Scientist: The target's only tryptophan sits on a strand within the binding site. What does a nanobody need to fit around it? The target is a YopX protein domain-containing protein from the Parcubacteria group.

Target: MSSMIYEDQEKNRTFILVWDGINFTGKPIDLLVEANGQRNLVGKINSKEELEQGREFDYQGQKIFVQHKKVFLFIKELFLSVDGTKISGRSL

Starting nanobody: QVQLVESGGGVVQTGDSLMLSCTVSGHITDNMIMGWFRQTPRKQREFVAAIFRSSGTTIYGNSVKGRFTVSRDNAKNMVYLRMNSLKPEDTAVYFCAVIVYIPFPWGLVLLNQYWGQGTQVTVSS

Predicted complex (target, then binder):
């Protein structure tokens, strides 16, 4: 399993995108949130097209946007924002 | 992390050749793309050429294809840019760059990018 983490320090929580990095069978990417030692599922991203177009989730009245967003050439980042404010990701 | 040091820049005449070198040091992994960008007086940083550290696969910008060759020496952790048939429009500051990525089912995901300080190449008419 592979992941990208996004620390939302303002609200003391961490968003986590999780995928099967060695299994290309088309399993969904999970968006999780971790706070107070608990992980909850925010939603799933089920296709390449969905992630490239961007997916928006409602979580506790906030809009969490996730996109596989082009940076340059063929290199993309896993972009995440909360109510329009980007949170930078890092791998574990 | 990763440190990059360019060398080989200078002043040359139209039609000349020049080779740039970049020493890559620090935490080096197989999931690196190493390459060259340039910045002209128009401010926009332009992609020149890149090479995958592991596979040796190369990619070239359209304006330099056929004239420039990117290569690497993994034993020395070097990346090179051989520039042939230089033109005044090739005048720029050339930056060595390293892109660290992770494999992803639907492409590559950027983790980090590192940049050298740049080396000036000036091509006189």
């Amino acid at each position: 399993m592979s992941s990208m983490i996004y620390e939302d320090q303002e609200k003391n929580r961490t968003f986590i995108l999780v995928w099967d990095g060695i299994n290309f069978t088309g399993k969904p990417i999970d968006l999780l949130v971790e706070a107070n030692g608990q992980r909850n599922l925010v939603g799933k991203i089920n296709s390449k097209e969905e992630l490239e177009q961007g997916r928006e989730f409602d979580y506790q009245g906030q809009k969490i946007f996730v996109q596989h967003k082009k940076v340059f050439l063929f290199i993309k980042e896993l972009f995440l924002s909360v109510d329009g404010t980007k949170i930078s990701g890092r791998s574990l | 992390q990763v440190q990059l040091v360019e060398s080989g820049g200078g002043v040359v005449q139209t039609g000349d050749s020049l080779m740039l070198s970049c020493t890559v040091s620090g935490h080096i992994t197989d999931n690196m793309i190493m390459g060259w960008f340039r910045q002209t007086p128009r401010k926009q940083r332009e992609f020149v050429a890149a090479i995958f550290r592991s596979s040796g696969t190369t990619i070239y910008g359209n304006s330099v294809k056929g004239r420039f060759t990117v290569s690497r020496d993994n034993a020395k952790n070097m990346v090179y840019l051989r520039m042939n048939s230089l033109k005044p429009e090739d005048t720029a500051v050339y930056f060595c760059a390293v892109i660290v990525y992770i494999p992803f089912p639907w492409g590559l995901v950027l983790l980090n990018q590192y940049w050298g300080q740049g080396t000036q190449v000036t091509v006189s008419s």

Colleague: All structures and effects on binding here are model predictions, not laboratory measurements. Numbering runs sequentially along each chain, with no antibody scheme. That tryptophan is W19, and the binder's CDR3 loop covers it and nearby I29, L51 and L78. The binder's CDR1, CDR2 and framework meet the target's F72, L73 and F74.

Scientist: What happens in CDR3 with I to H at position 99, F to Y at 104, V to E at 109 and L to S at 111?

Colleague: Predicted binding is much weaker, and no reliable pose emerges. Binder F104 starts among the target's W19, I29, L51, H68 and L78, while V109 touches target L78. All four substitutions add polarity, which probably suits this oily surface poorly.

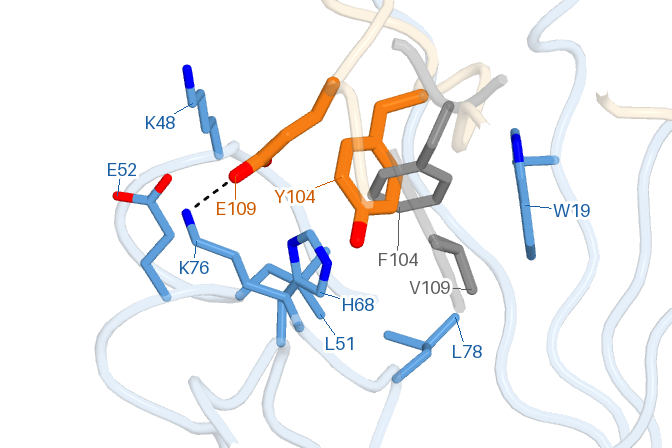
F to Y at 104 and V to E at 109 near target W19, L51 and L78, with old side chains gray, new ones orange and target residues blue. Only one of the repeated predictions is pictured each time, with dashes for its possible hydrogen bonds; the description keeps to bonds found in a majority of the models.

Scientist: And I to M at position 33 in CDR1, with I to P at 99, P to A at 105 and L to V at 108?

Colleague: This mutant scores below the start, its placement uncertain. The original residues cover the target's F74, I75, W19 and F24. Proline removes a backbone NH and alanine loosens a turn, so the loop may change shape.

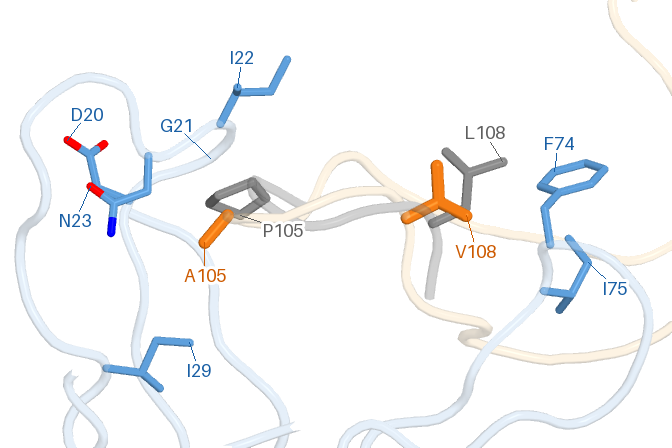
L to V at 108 and P to A at 105, with target I29, F74 and I75.

Scientist: What about P to K at position 103 and L to F at 110, both in CDR3?

Colleague: The pair is predicted to stabilize the complex and becomes the current lead. Binder F110 keeps leucine's contacts with target V71 and I75 and its backbone hydrogen bond to K76, and adds E77. The broader ring may cover that strand better. Binder K103 has no steady contact, where proline grazed target W19, but either substitution could contribute.

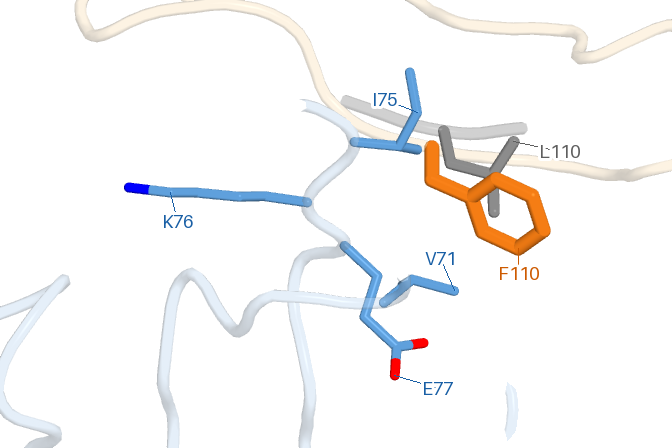
L to F at 110 beside target V71, I75, K76 and E77.

Scientist: Suppose we take I to Y at position 33, F to P at 104, F to D at 110 and L to I at 111?

Colleague: It falls far below the current lead in the predictions, without a dependable pose. Two contacting rings disappear, and aspartate would put a negative charge near target E77, a likely repulsion.

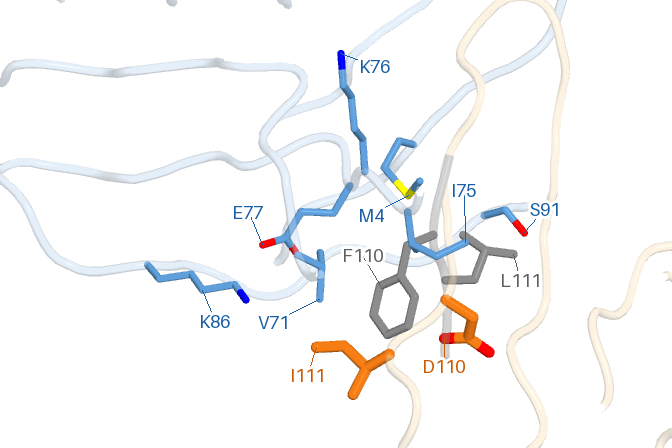
F to D at 110 and L to I at 111, laid onto the earlier design's pose near target M4, I75 and E77.

Scientist: How about I to T at position 28 in CDR1, I to V at 99, W to Y at 106 and L to I at 108?

Colleague: Predicted binding is stronger, making this the current lead. Binder Y106 keeps tryptophan's contacts with target I29, S47, K48 and L51 and adds a hydrogen bond to the S47 backbone, a plausible but unisolated benefit. Binder T28 makes no steady contact, V99 keeps target I75 but loses F72, and I108 retains a backbone hydrogen bond to target H68.

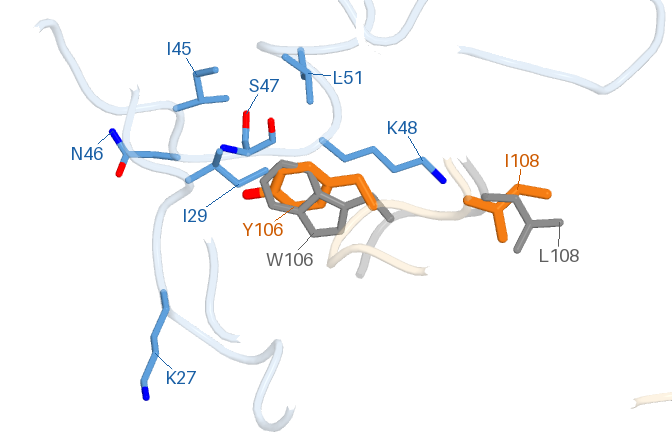
W to Y at 106 and L to I at 108, with target I29, S47, K48 and L51.

Scientist: Then V to I at position 99 with Y to H at 106?

Colleague: That is predicted to destabilize the complex greatly, leaving the pose unresolved. Earlier leads carry I99, so suspicion falls on histidine, which is smaller than tyrosine and may cover target I29 and L51 poorly.

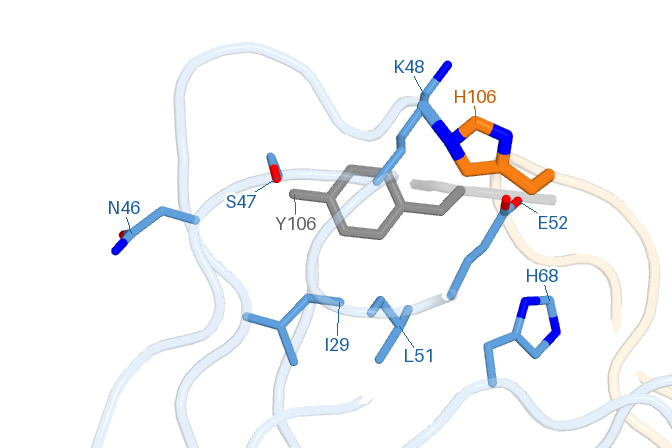
Y to H at 106 near target I29, S47 and L51.

Scientist: What do V to I at position 109 and F to L at 110 do?

Colleague: Predicted binding is essentially unchanged, so the current lead stays. Binder I109 adds target W19 to valine's M4, E77 and L78, and L110 keeps the backbone bond to target K76. Binder F104 loses target L78, however, so gains and losses may cancel.

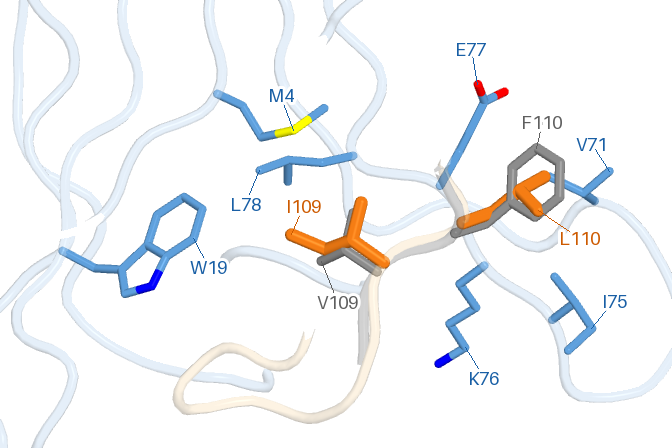
V to I at 109 and F to L at 110, with target W19, K76, E77 and L78.

Scientist: And V to T at position 99 with Y to L at 106?

Colleague: The mutant scores far below the current lead and cannot be placed reliably. Threonine brings a hydroxyl toward target I75, while leucine lacks tyrosine's flat face and hydrogen-bonding tip. Either could be costly.

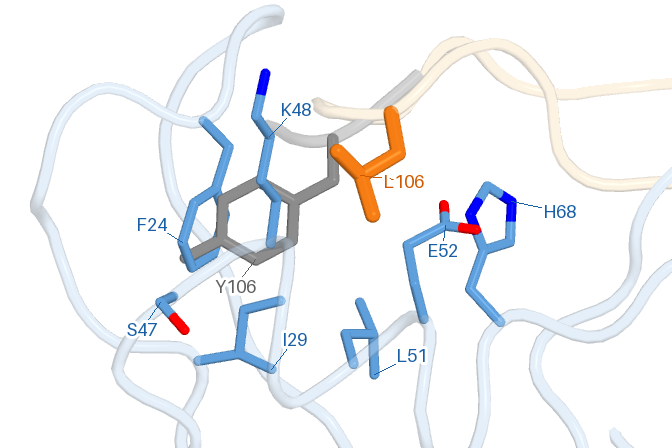
Y to L at 106 near target I29, S47 and K48.

Scientist: What about V to A at position 109 alone?

Colleague: It scores above the current lead and replaces it. Alanine keeps target E77 and L78 but gives up M4, and binder I102 loses target M4 and S91. These losses don't explain the gain; perhaps a small side chain lets the loop settle more easily.

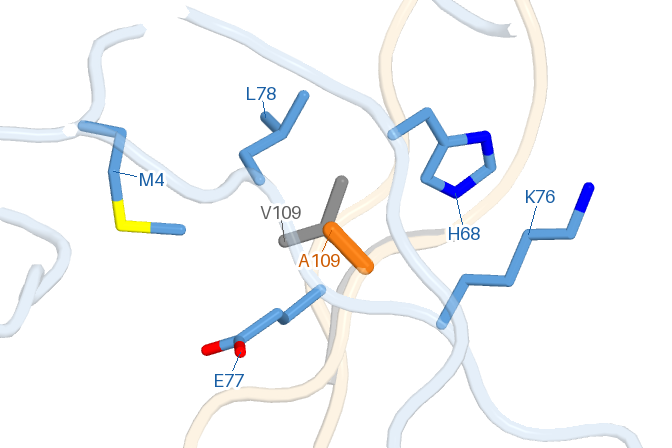
V to A at 109 beside target M4, E77 and L78.

Scientist: How do Y to W at position 106 and L to Y at 111 fare?

Colleague: Predicted binding is far weaker. Tryptophan touches more target residues but loses tyrosine's hydrogen bonds, now to the backbones of both N46 and S47. Binder Y111 adds target R90, while binder I33 loses target F74. Since earlier leads accommodate W106, the bulk at 111 may share the blame.

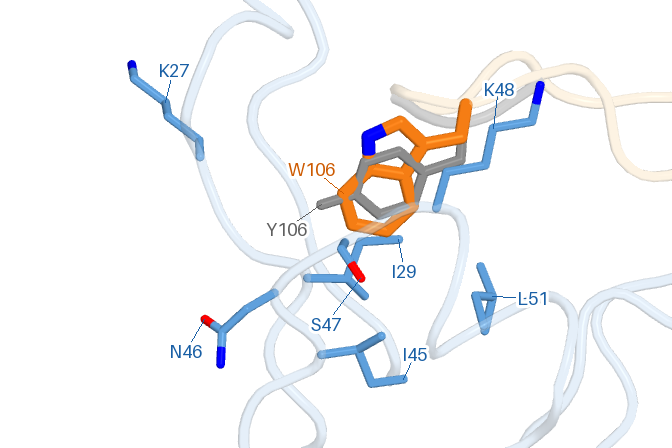
Y to W at 106 among target I29, I45, N46, S47 and K48.

Scientist: And V to I at position 99 with Y to F at 106?

Colleague: It scores level with the current lead, which stays. Binder I99 still touches target I75. Phenylalanine loses the hydroxyl's bonds but keeps target I29, S47 and K48, and binder P105 gains a backbone bond to target G26, possibly compensating. This also suggests histidine was the problem in the earlier I99 pair.

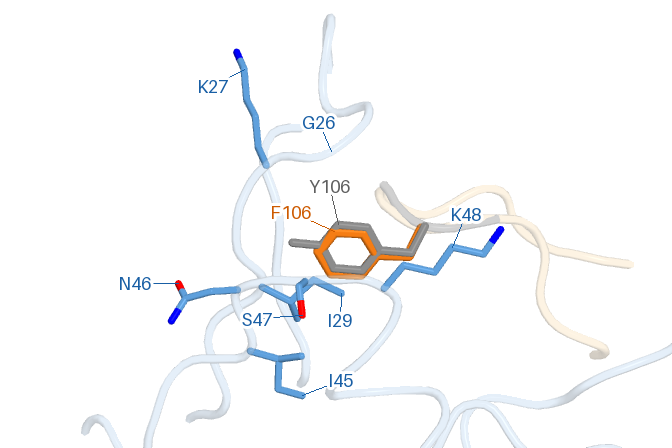
Y to F at 106 near target G26, I29, S47 and K48.

Scientist: What of I to Y at position 59 in CDR2, V to F at 99, A to V at 109 and L to V at 111?

Colleague: Together they are predicted to destabilize the complex markedly. The first three keep their target partners, while binder V111 loses target S91 and binder F110 loses target E77. Those modest changes hardly explain so large a drop.

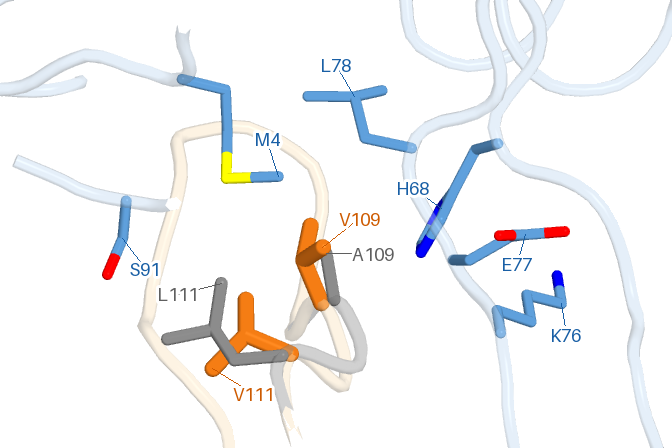
A to V at 109 and L to V at 111, with target M4, L78 and S91.

Scientist: Take F to Y at position 104, Y to F at 106, F to E at 110 and L to Y at 111.

Colleague: Predicted binding is much weaker, with no trustworthy pose. A hydroxyl at 104 would enter the largely nonpolar pocket by target W19, and glutamate at 110 would face target E77. Both look unfavorable.

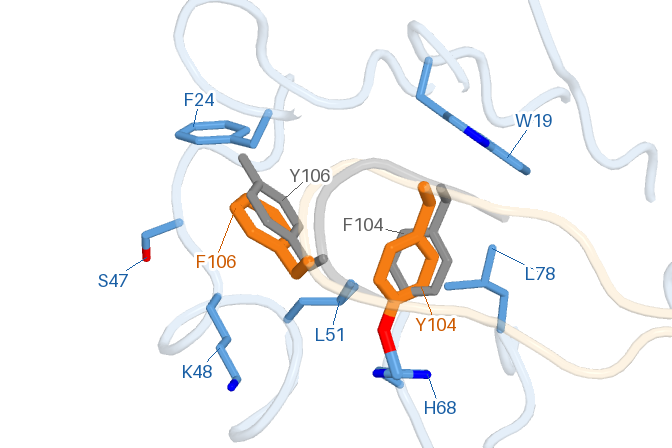
Y to F at 106 and F to Y at 104, with target W19, K48, L51 and L78.

Scientist: And F to W at position 104 with Y to V at 106?

Colleague: This scores far below the current lead, and the docking is uncertain. Tryptophan may overfill the pocket between target W19 and L78, while valine probably cannot span target I29 to K48 as a ring does.

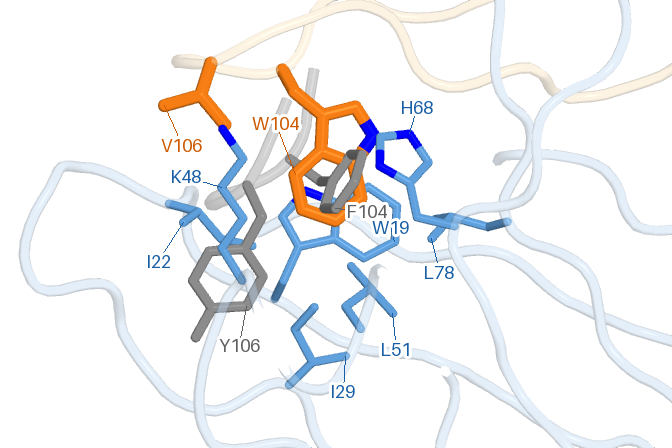
F to W at 104 and Y to V at 106 near target W19, I29, K48 and L78.

Scientist: What about I to P at position 33, V to Q at 99, A to T at 109 and L to G at 111?

Colleague: The predictions put it far below the current lead, with no settled pose. Polar groups would meet target I75 and L78, glycine offers target M4 no side chain, and proline may distort CDR1 beside target F74.

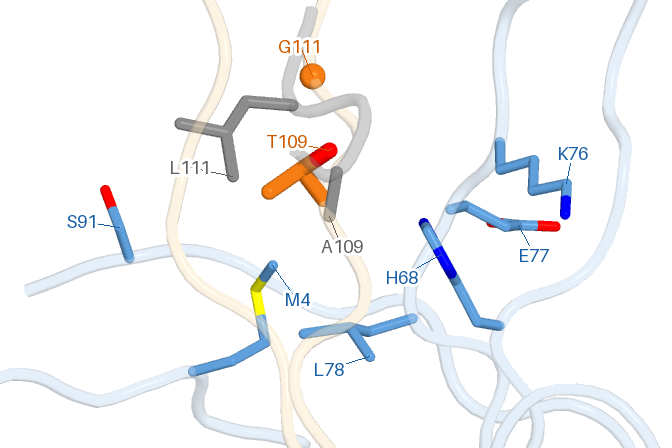
A to T at 109 and L to G at 111, laid onto the earlier design's pose near target M4, L78 and S91.

Scientist: How about I to V at position 102, K to E at 103, A to V at 109 and L to Y at 111?

Colleague: They are predicted to destabilize the complex severely, and the binder's position is unclear. The substitutions shorten the side chain on target W19, reverse the charge by F24 and add bulk near L78 and M4. Their effects cannot be separated.

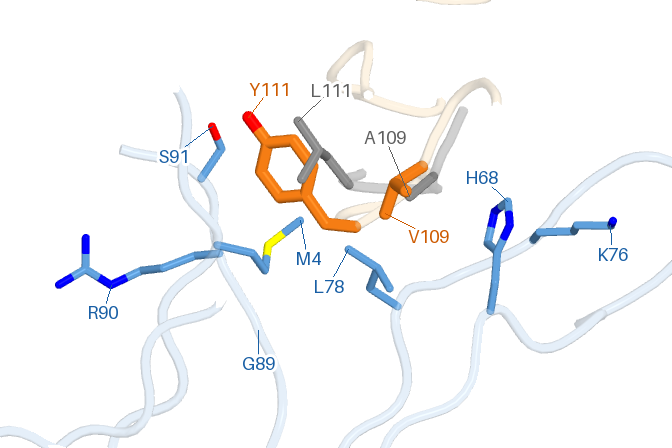
A to V at 109 and L to Y at 111, with target M4, L78, R90 and S91.

Scientist: And K to Y at position 103 with Y to F at 106?

Colleague: Predicted binding is far weaker, without a credible pose. In the current lead, binder K103 lies against target F24. Since F106 is tolerated alongside I99, a bulky ring at 103 is the likelier cause, though it is never tried alone.

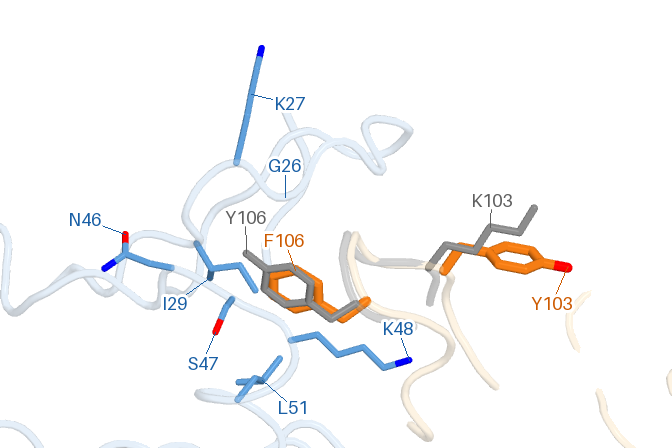
Y to F at 106 and K to Y at 103, with target G26, I29, S47 and K48.

Scientist: Which design comes out best overall?

Colleague: The mutant from V to A at position 109, which also carries T28, V99, K103, Y106, I108 and F110. It scores far above the start, with a confidently predicted interface.

Final nanobody: QVQLVESGGGVVQTGDSLMLSCTVSGHTTDNMIMGWFRQTPRKQREFVAAIFRSSGTTIYGNSVKGRFTVSRDNAKNMVYLRMNSLKPEDTAVYFCAVVVYIKFPYGIAFLNQYWGQGTQVTVSS

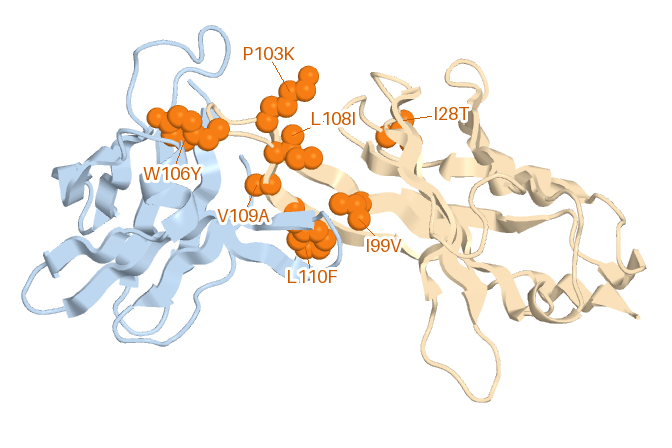
The final complex, with the target pale blue, the binder pale orange and side chains that differ from the start as orange spheres.

Scientist: So what does this target want from a binder?

Colleague: The predictions favor a largely hydrophobic CDR3, with F104 in the pocket of target W19, I29, L51, H68 and L78, and I102 and P105 against W19. Binder position 106 suits a large aromatic ring, with tyrosine also bonding to the backbone at target N46 and S47. They favor alanine at 109, phenylalanine or leucine at 110 along target K76, valine or isoleucine at 99 against target I75, and leucine at 111 by target M4. Binder I33, F37, F47 and I59 cover target L73 and F74.

They disfavor replacing binder F104 or L111, smaller residues such as histidine, leucine or valine at 106, acids at 109 or 110, and polar residues at 99, although each of these warnings comes from mutants with several substitutions.